# Side-chain replacements in a minibinder against a DUF4367 protein

How can a binder cover a greasy surface while accommodating the charges around it? This site on a DUF4367 domain-containing protein from Gammaproteobacteria sets methionines and aromatic rings beside acidic side chains. Burying nonpolar groups is generally favorable, but stripping water from a charge is costly unless a partner compensates.

Target sequence: MDRNGIKSQYEISKPGYGDGYNVSLKLADDSLLVGFISNKEDAAIRIEQIREFGNAESNYHIYEMEEEESFYFMLSMNGSMSRDNILASSDMFDSRSELESIIKNVVRESQTTRIIDSTEI

Starting binder, 83 residues: MLKELLLNFARRTSTKYPKEDQKELIEIFSLIYDGVEEEGEELTEESSLKILRKVAEEKGLSKKIIKKAERIIVMFFFYFFGN

The two are predicted to dock like this:
Amino acid sequence: MDRNGIKSQYEISKPGYGDGYNVSLKLADDSLLVGFISNKEDAAIRIEQIREFGNAESNYHIYEMEEEESFYFMLSMNGSMSRDNILASSDMFDSRSELESIIKNVVRESQTTRIIDSTEI
Amino acid sequence: MLKELLLNFARRTSTKYPKEDQKELIEIFSLIYDGVEEEGEELTEESSLKILRKVAEEKGLSKKIIKKAERIIVMFFFYFFGN
């Protein structure tokens, strides 16, 4: 049981346009990981992949955008950044140290078993 | 068409934001596409970010909106043109 996971949960939601679903890991204030999934069976699979690979910091890859002073990470199944291996990506931050701190939280909170399907309300 | 693809992607990725931010982001992406086309450039991550900076200055966009637009640009090119 994840005592601190009360605030963290995976959420499946409808996009504002088109088919498919958005999948995110929500922390205390906002979503930090987002994936785009074609059906709910694939959403469940993606959540399990994020759990499996998201508990190791080595699977989070930080990127800096030139001249925008923006940082983000992508979570991968391995060191490859091909589309088939990327599981989720973060929002944009203007501090590397903030992003690094968020990664440590995501490593911990990715293990939550709480899933909310907001498309069924 | 490429413009429709970009705008539809912006719509679907912005659904987690308040409605007013969603509308602002859609308008921003229309301006990005038109601006890239006006300059005679191909639509790329780099050209999109360049036009975003121009739009941000002209309209006085907040830093939070700029960051959201940047994320959408990065993800758009990753999902449709990356491997």
């Amino acid at each position: 049981m994840d005592r601190n996971g009360i605030k963290s949960q995976y959420e499946i939601s409808k996009p504002g346009y088109g088919d498919g679903y958005n999948v995110s890991l929500k922390l205390a204030d906002d979503s930090l990981l987002v994936g785009f999934i074609s059906n709910k069976e694939d959403a469940a699979i993606r959540i399990e992949q994020i759990r499996e690979f998201g508990n190791a910091e080595s699977n989070y890859h930080i990127y800096e955008m030139e001249e925008e002073e923006s940082f983000y990470f992508m979570l991968s199944m391995n060191g490859s950044m091909s589309r088939d291996n990327i599981l989720a990506s973060s929002d944009m931050f203007d501090s590397r140290s903030e992003l690094e701190s968020i990664i440590k939280n995501v490593v911990r909170e990715s293990q939550t078993t709480r899933i909310i399907d907001s498309t069924e309300i | 068409m490429l413009k429709e693809l970009l705008l539809n992607f912006a719509r679907r990725t912005s659904t987690k934001y308040p409605k007013e931010d969603q509308k602002e982001l859609i308008e921003i992406f229309s301006l990005i596409y038109d601006g890239v086309e006006e300059e005679g450039e191909e639509l790329t991550e780099e050209s999109s970010l360049k036009i975003l900076r121009k739009v941000a200055e002209e309209k006085g966009l907040s830093k939070k909106i700029i960051k959201k637009a940047e994320r959408i640009i990065v993800m758009f090119f990753f999902y449709f043109f990356g491997n």

All structures here are computer models, and the binding effects are predicted from them, not measured. Each trial alters the parent sequence, meaning the best design so far. Target residues are always labeled as such; all others belong to the binder.

## Trial 1: R12K+R53Q

R12, in helix 1, rests against target P15 and hydrogen-bonds with target N22 and the target D19 backbone. R53, in helix 3, forms a salt bridge with target E68. Predicted affinity falls sharply. The variant has no reliable pose, but shorter side chains may fail to reach arginine's partners.

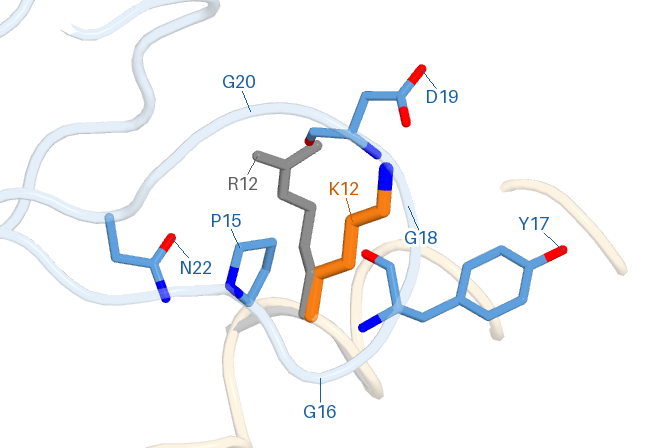
R12K overlaid on the parent's pose near target P15, D19 and N22, with the old side chain gray, the new one orange and target residues blue. Each close-up shows one of several predicted models, with close polar atoms joined by dashes; the text counts only contacts that most of the models share.

## Trial 2: K67E+E70I+N83Q

In helix 4, K67 and E70 both hydrogen-bond to target S70, while terminal N83 pairs backbone to backbone with target R83. The combination is computed to be strongly unfavorable. No dependable complex emerges. K67E puts negative charge near an acidic surface and isoleucine's side chain cannot hydrogen-bond, so either could contribute.

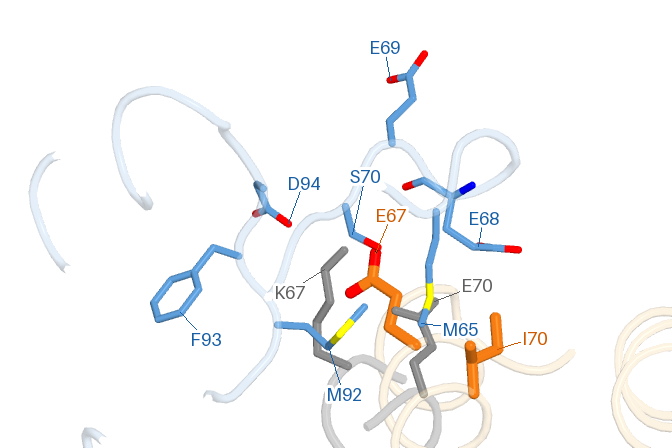
K67E+E70I beside target E68, E69, S70 and M92.

## Trial 3: T15V+L49F+Y79F

T15 in helix 1 touches target P15, L49 in helix 3 meets target M65 and E68, and Y79 in helix 4 lies against target F36. Predicted affinity falls. With the pose uncertain, the removal of two hydroxyls cannot be separated from the added bulk at position 49.

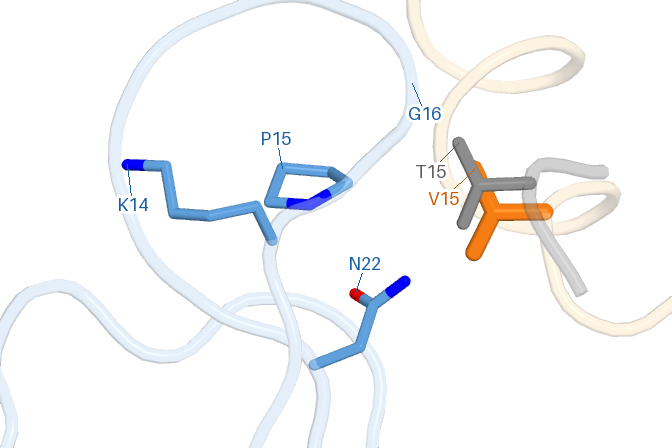
T15V near target P15 and N22.

## Trial 4: R12Q+K63R+K67R

R12 contacts the loop around target P15. In helix 4, K63 pairs with target D94, and K67 reaches target E69, S70 and M92. Predicted affinity drops steeply, and the binder cannot be placed reliably. Losing R12 is a plausible cause, although swapping lysine for arginine also alters hydrogen-bond geometry.

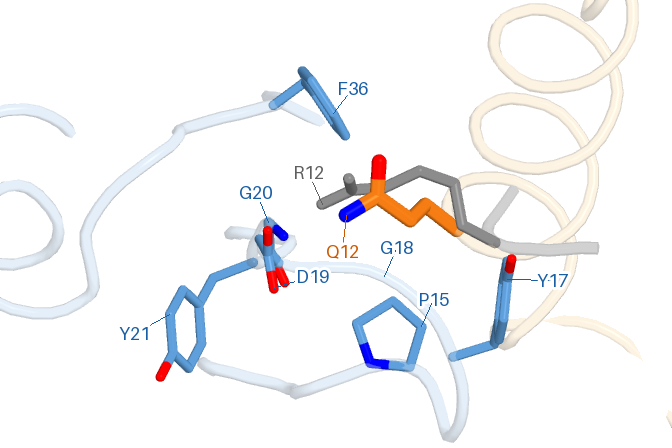
R12Q among target P15, Y17, D19 and F36.

## Trial 5: T13A+R53Q

T13, in helix 1, leans on target F36, and R53 pairs with target E68. This pair of replacements is computed to be unfavorable. The new contacts are unresolved, but alanine offers less packing surface and neutral glutamine cannot form a salt bridge.

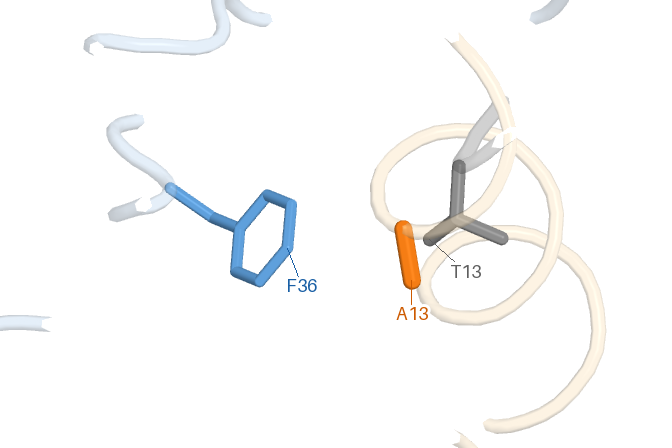
T13A beside target F36.

## Trial 6: R11V+R71Q

R11 in helix 1 lies against target Y17. R71 in helix 4 bridges to target D91, touches target M92 and hydrogen-bonds to the target S90 backbone. Predicted affinity falls, leaving no trustworthy pose. Arginine combines a long packing surface with a charged tip, and these shorter replacements may serve neither role well.

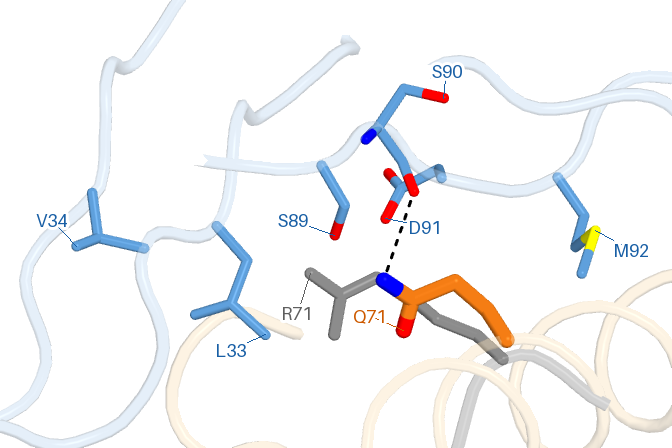
R71Q near target S90, D91 and M92.

## Trial 7: K67M+F80E

K67 donates hydrogen bonds to target S70 and the target E69 backbone, whereas F80, farther along helix 4, only grazes target R83. The result is computed to be unfavorable. The geometry is uncertain, but methionine lacks lysine's donor group, and the new charge at position 80 may also matter.

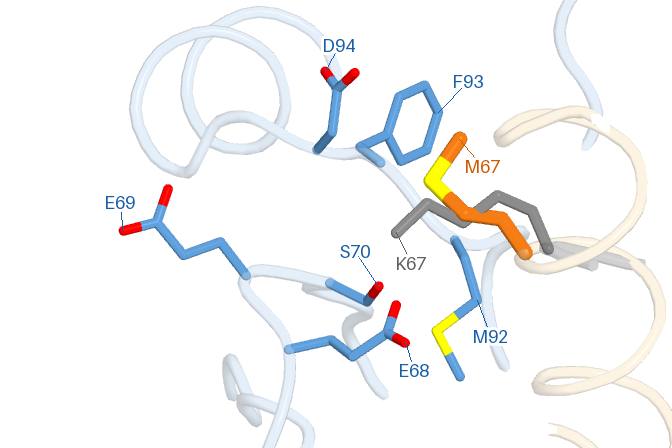
K67M beside target E69, S70 and M92.

## Trial 8: R12H+R53Q

These replacements remove the arginines facing target P15 and target E68, respectively. Predicted affinity falls a long way, with no convincing pose. Both trials pairing R53Q with an R12 replacement fare worse than T13A+R53Q, suggesting that R12 is harder to replace than T13.

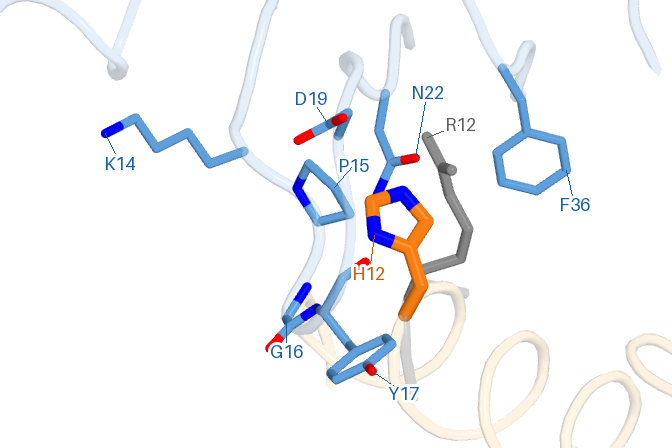
R12H overlaid on the parent's pose near target P15, D19 and N22.

## Trial 9: K63I+F78W

K63 forms a salt bridge with target D94, and F78 in helix 4 nestles among target M74, R83 and I86. The change is computed to be highly unfavorable. Without a reliable structure, both the missing charge and crowding by tryptophan's larger ring remain possible explanations.

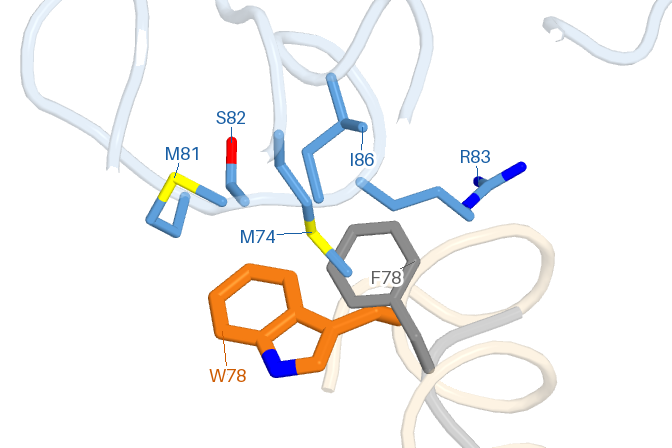
F78W among target M74, R83 and I86.

## Trial 10: E70R+R71L

E70 contacts target E68 and S70, while its neighbor R71 engages target S90, D91 and M92. Predicted affinity declines, and the binding arrangement is unclear. Adjacent helix positions point in different directions, so arginine at 70 probably cannot take over the bonds of R71.

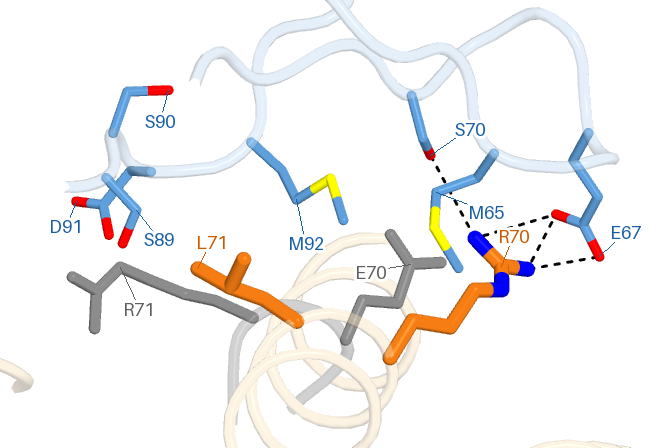
E70R+R71L near target S70, S90, D91 and M92.

## Trial 11: T15S+E70Q

T15 touches target P15, and E70 hydrogen-bonds to target S70 while lying against the like-charged target E68. Predicted affinity rises, and this variant becomes the parent sequence.

S15 keeps its contact, while Q70 retains both partners and adds packing against target M92. Glutamine may relieve repulsion while preserving glutamate's size and hydrogen bonding, though its contribution cannot be separated from serine's.

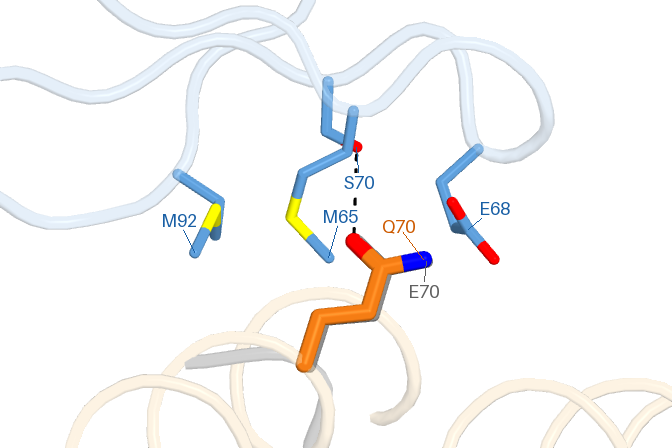
E70Q beside target E68, S70 and M92.

## Trial 12: E4Q+K16R

In the new parent sequence, neither E4 in helix 1 nor K16 in the following loop contacts the target consistently. Predicted affinity is essentially unchanged, so neither replacement is kept. Q4 still has no steady partner. R16 bonds to target S31 and D91, and K67 regains its hydrogen bond to the target E69 backbone. Extra contacts evidently need not improve a prediction.

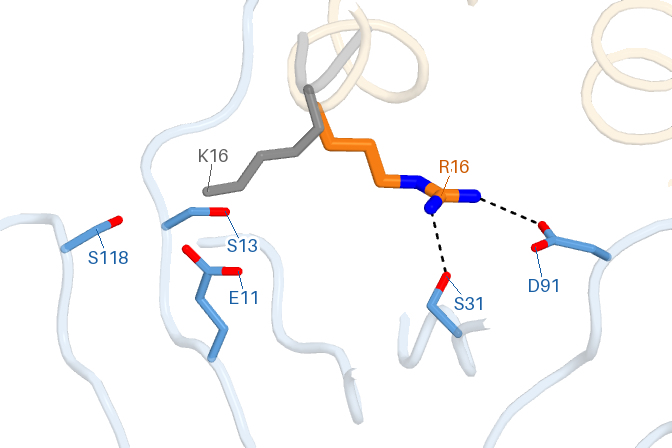
K16R near target S31 and D91.

## Trial 13: R11K+Q70R

R11 rests on target Y17, and Q70 meets target E68, S70 and M92. Together the replacements are computed to be unfavorable. Both new residues keep those partners, but K67 loses its hydrogen bond to target S70. A bulky positive residue at 70 may disturb K67, one helical turn away, although R11K could share the cost.

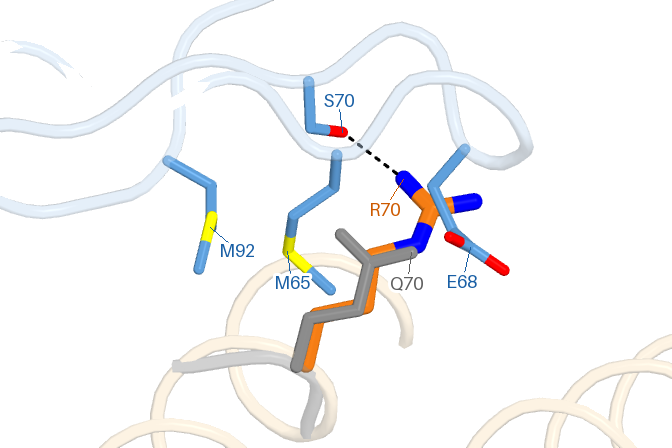
Q70R beside target E68, S70 and M92.

## Trial 14: K16R+G82S

K16 and G82, the latter in the terminal loop, both lack steady target contacts. The pair is computed to be roughly neutral, and the parent sequence stays. R16 now lies against target N22 and L33, while S82 brushes target R83. Arginine's different partners here and in trial 12 suggest a mobile side chain.

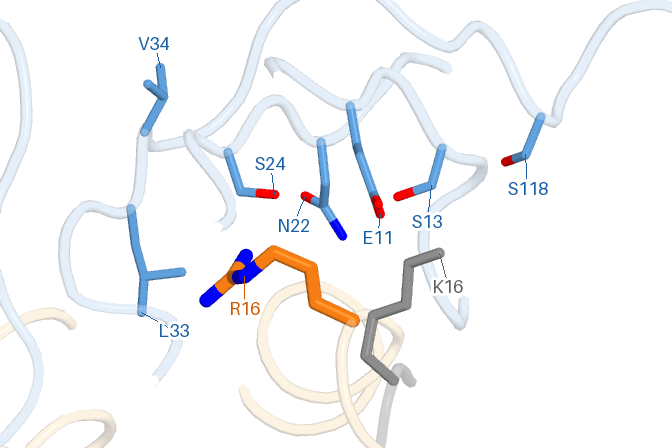
K16R near target N22 and L33.

## Trial 15: S15W+R53E

S15 sits against target P15, and R53 in this parent sequence bridges to both target E67 and E68. Predicted affinity falls sharply. No credible pose results, but glutamate would probably be repelled by the acidic pair, and tryptophan may not fit where serine does.

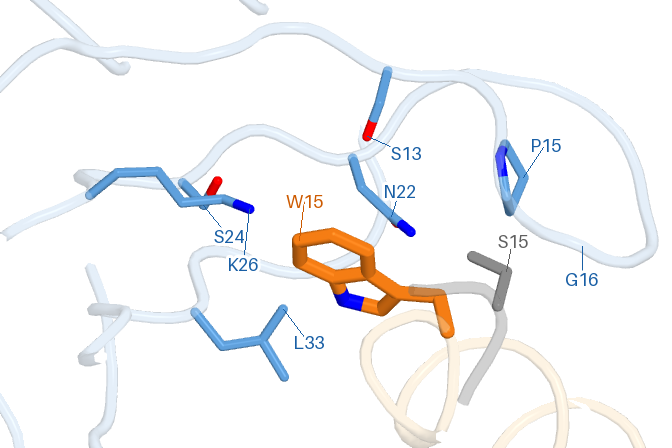
S15W near target P15, N22 and L33.

## Trial 16: K16R+K68R+Y79E

K16 and the helix 4 residue K68 have no steady target partners, while Y79 hydrogen-bonds through its backbone to target R83. The combination is computed to be favorable, and all three replacements enter the parent sequence.

R16 touches target L33 and forms salt bridges with target D30 and D91. R68 makes no lasting contact, and E79 keeps the backbone bond. Elsewhere, K67 regains the target E69 backbone and M75 meets target S89, while R12 loses hydrogen bonds to the target Y17 and D19 backbones and R71 stops packing against target D91. The new salt bridges may help, but K16R also appears in two neutral trials, so it cannot take sole credit.

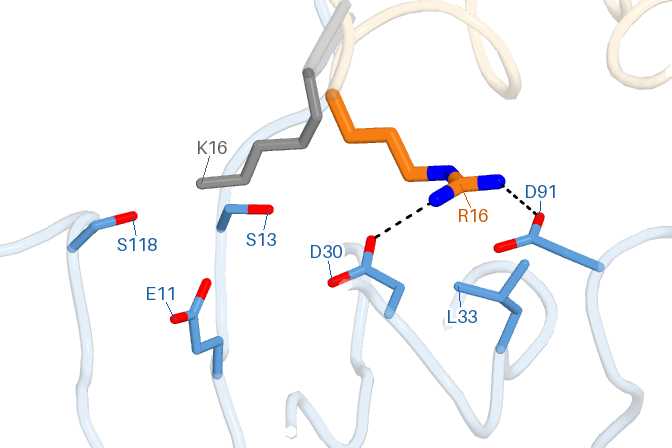
K16R among target D30, L33 and D91.

## Trial 17: L49M+R53S

L49 covers target M65 and E68, and R53 pairs with target E67 and E68. The fall in predicted affinity is large.

M49 retains only target M65, and S53 has no steady partner. N8 also loses its hydrogen bond to target Y17, while Q70 and M75 lose packing against target E68 and S89, respectively. Removing the salt bridges may loosen the wider interface, although L49M could contribute.

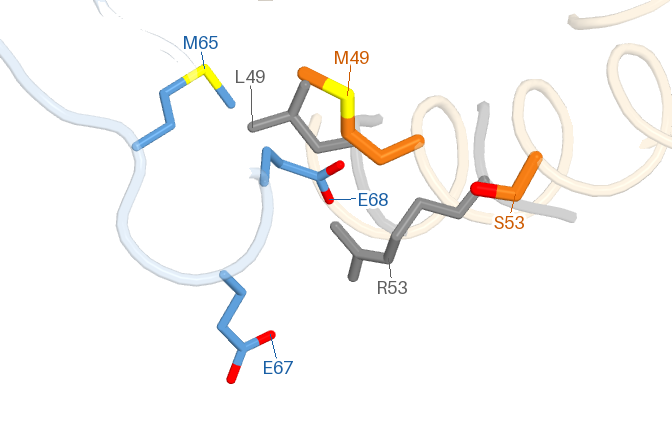
L49M+R53S beside target M65, E67 and E68.

## Trial 18: F29M+G82S

F29, in helix 2, has no consistent target contact, and G82 now just skims target R83. Predicted affinity rises, and both replacements are carried forward.

Neither new residue adds a firm contact. Elsewhere, S15 gains a hydrogen bond to the target P15 backbone, and R16 loses its salt bridge with target D30. These contacts do not clearly explain the gain, though altered packing within the binder is one possibility.

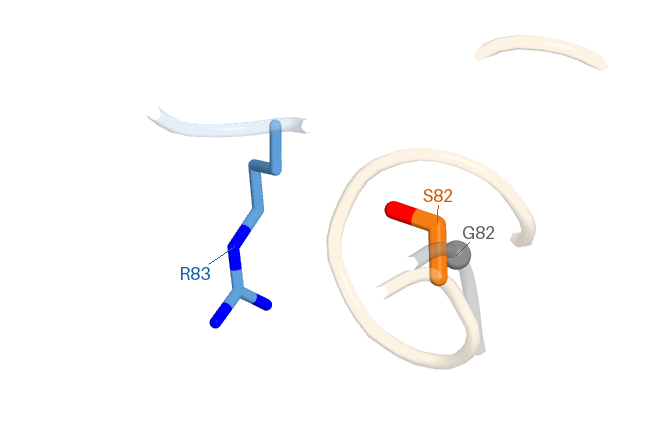
G82S near target R83.

## The resulting design: T15S+K16R+F29M+K68R+E70Q+Y79E+G82S

The best design comes from trial 18 and includes the replacements from trials 11 and 16. Its interface is modeled with confidence, and it is computed to be far more favorable than the start.

Final sequence: MLKELLLNFARRTSSRYPKEDQKELIEIMSLIYDGVEEEGEELTEESSLKILRKVAEEKGLSKKIIKRAQRIIVMFFFEFFSN

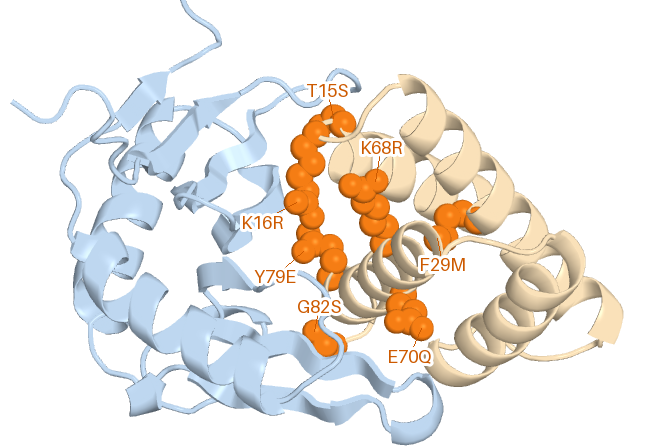
The final complex, with the target pale blue, the binder pale orange and side chains that differ from the start as orange spheres.

## What this target wants from a binder

The predictions favor a nonpolar center bordered by well-placed polar groups. On helix 4, V74, M75 and F78 together cover target M65, Y72, M74, I86 and M92, supported by L49 from helix 3. V74 and M75 are never varied, so their role rests on modeled contacts alone.

Around this center, the favored designs carry long positive side chains: R53 for target E67 and E68, K63 and K67 for target D94, and R16 for target D91. R71 hydrogen-bonds to target S89 and S90, and neutral, polar glutamine appears to suit position 70. On helix 1, N8 and R11 meet target Y17, while R12 and a small, hydroxyl-bearing S15 meet target P15.

The predictions argue against replacing R12, R53 or R71, removing positive charge at 63 or 67, placing arginine at 70, or introducing tryptophan at 15 or 78. Because every trial combines replacements, each of these single-position preferences remains an inference.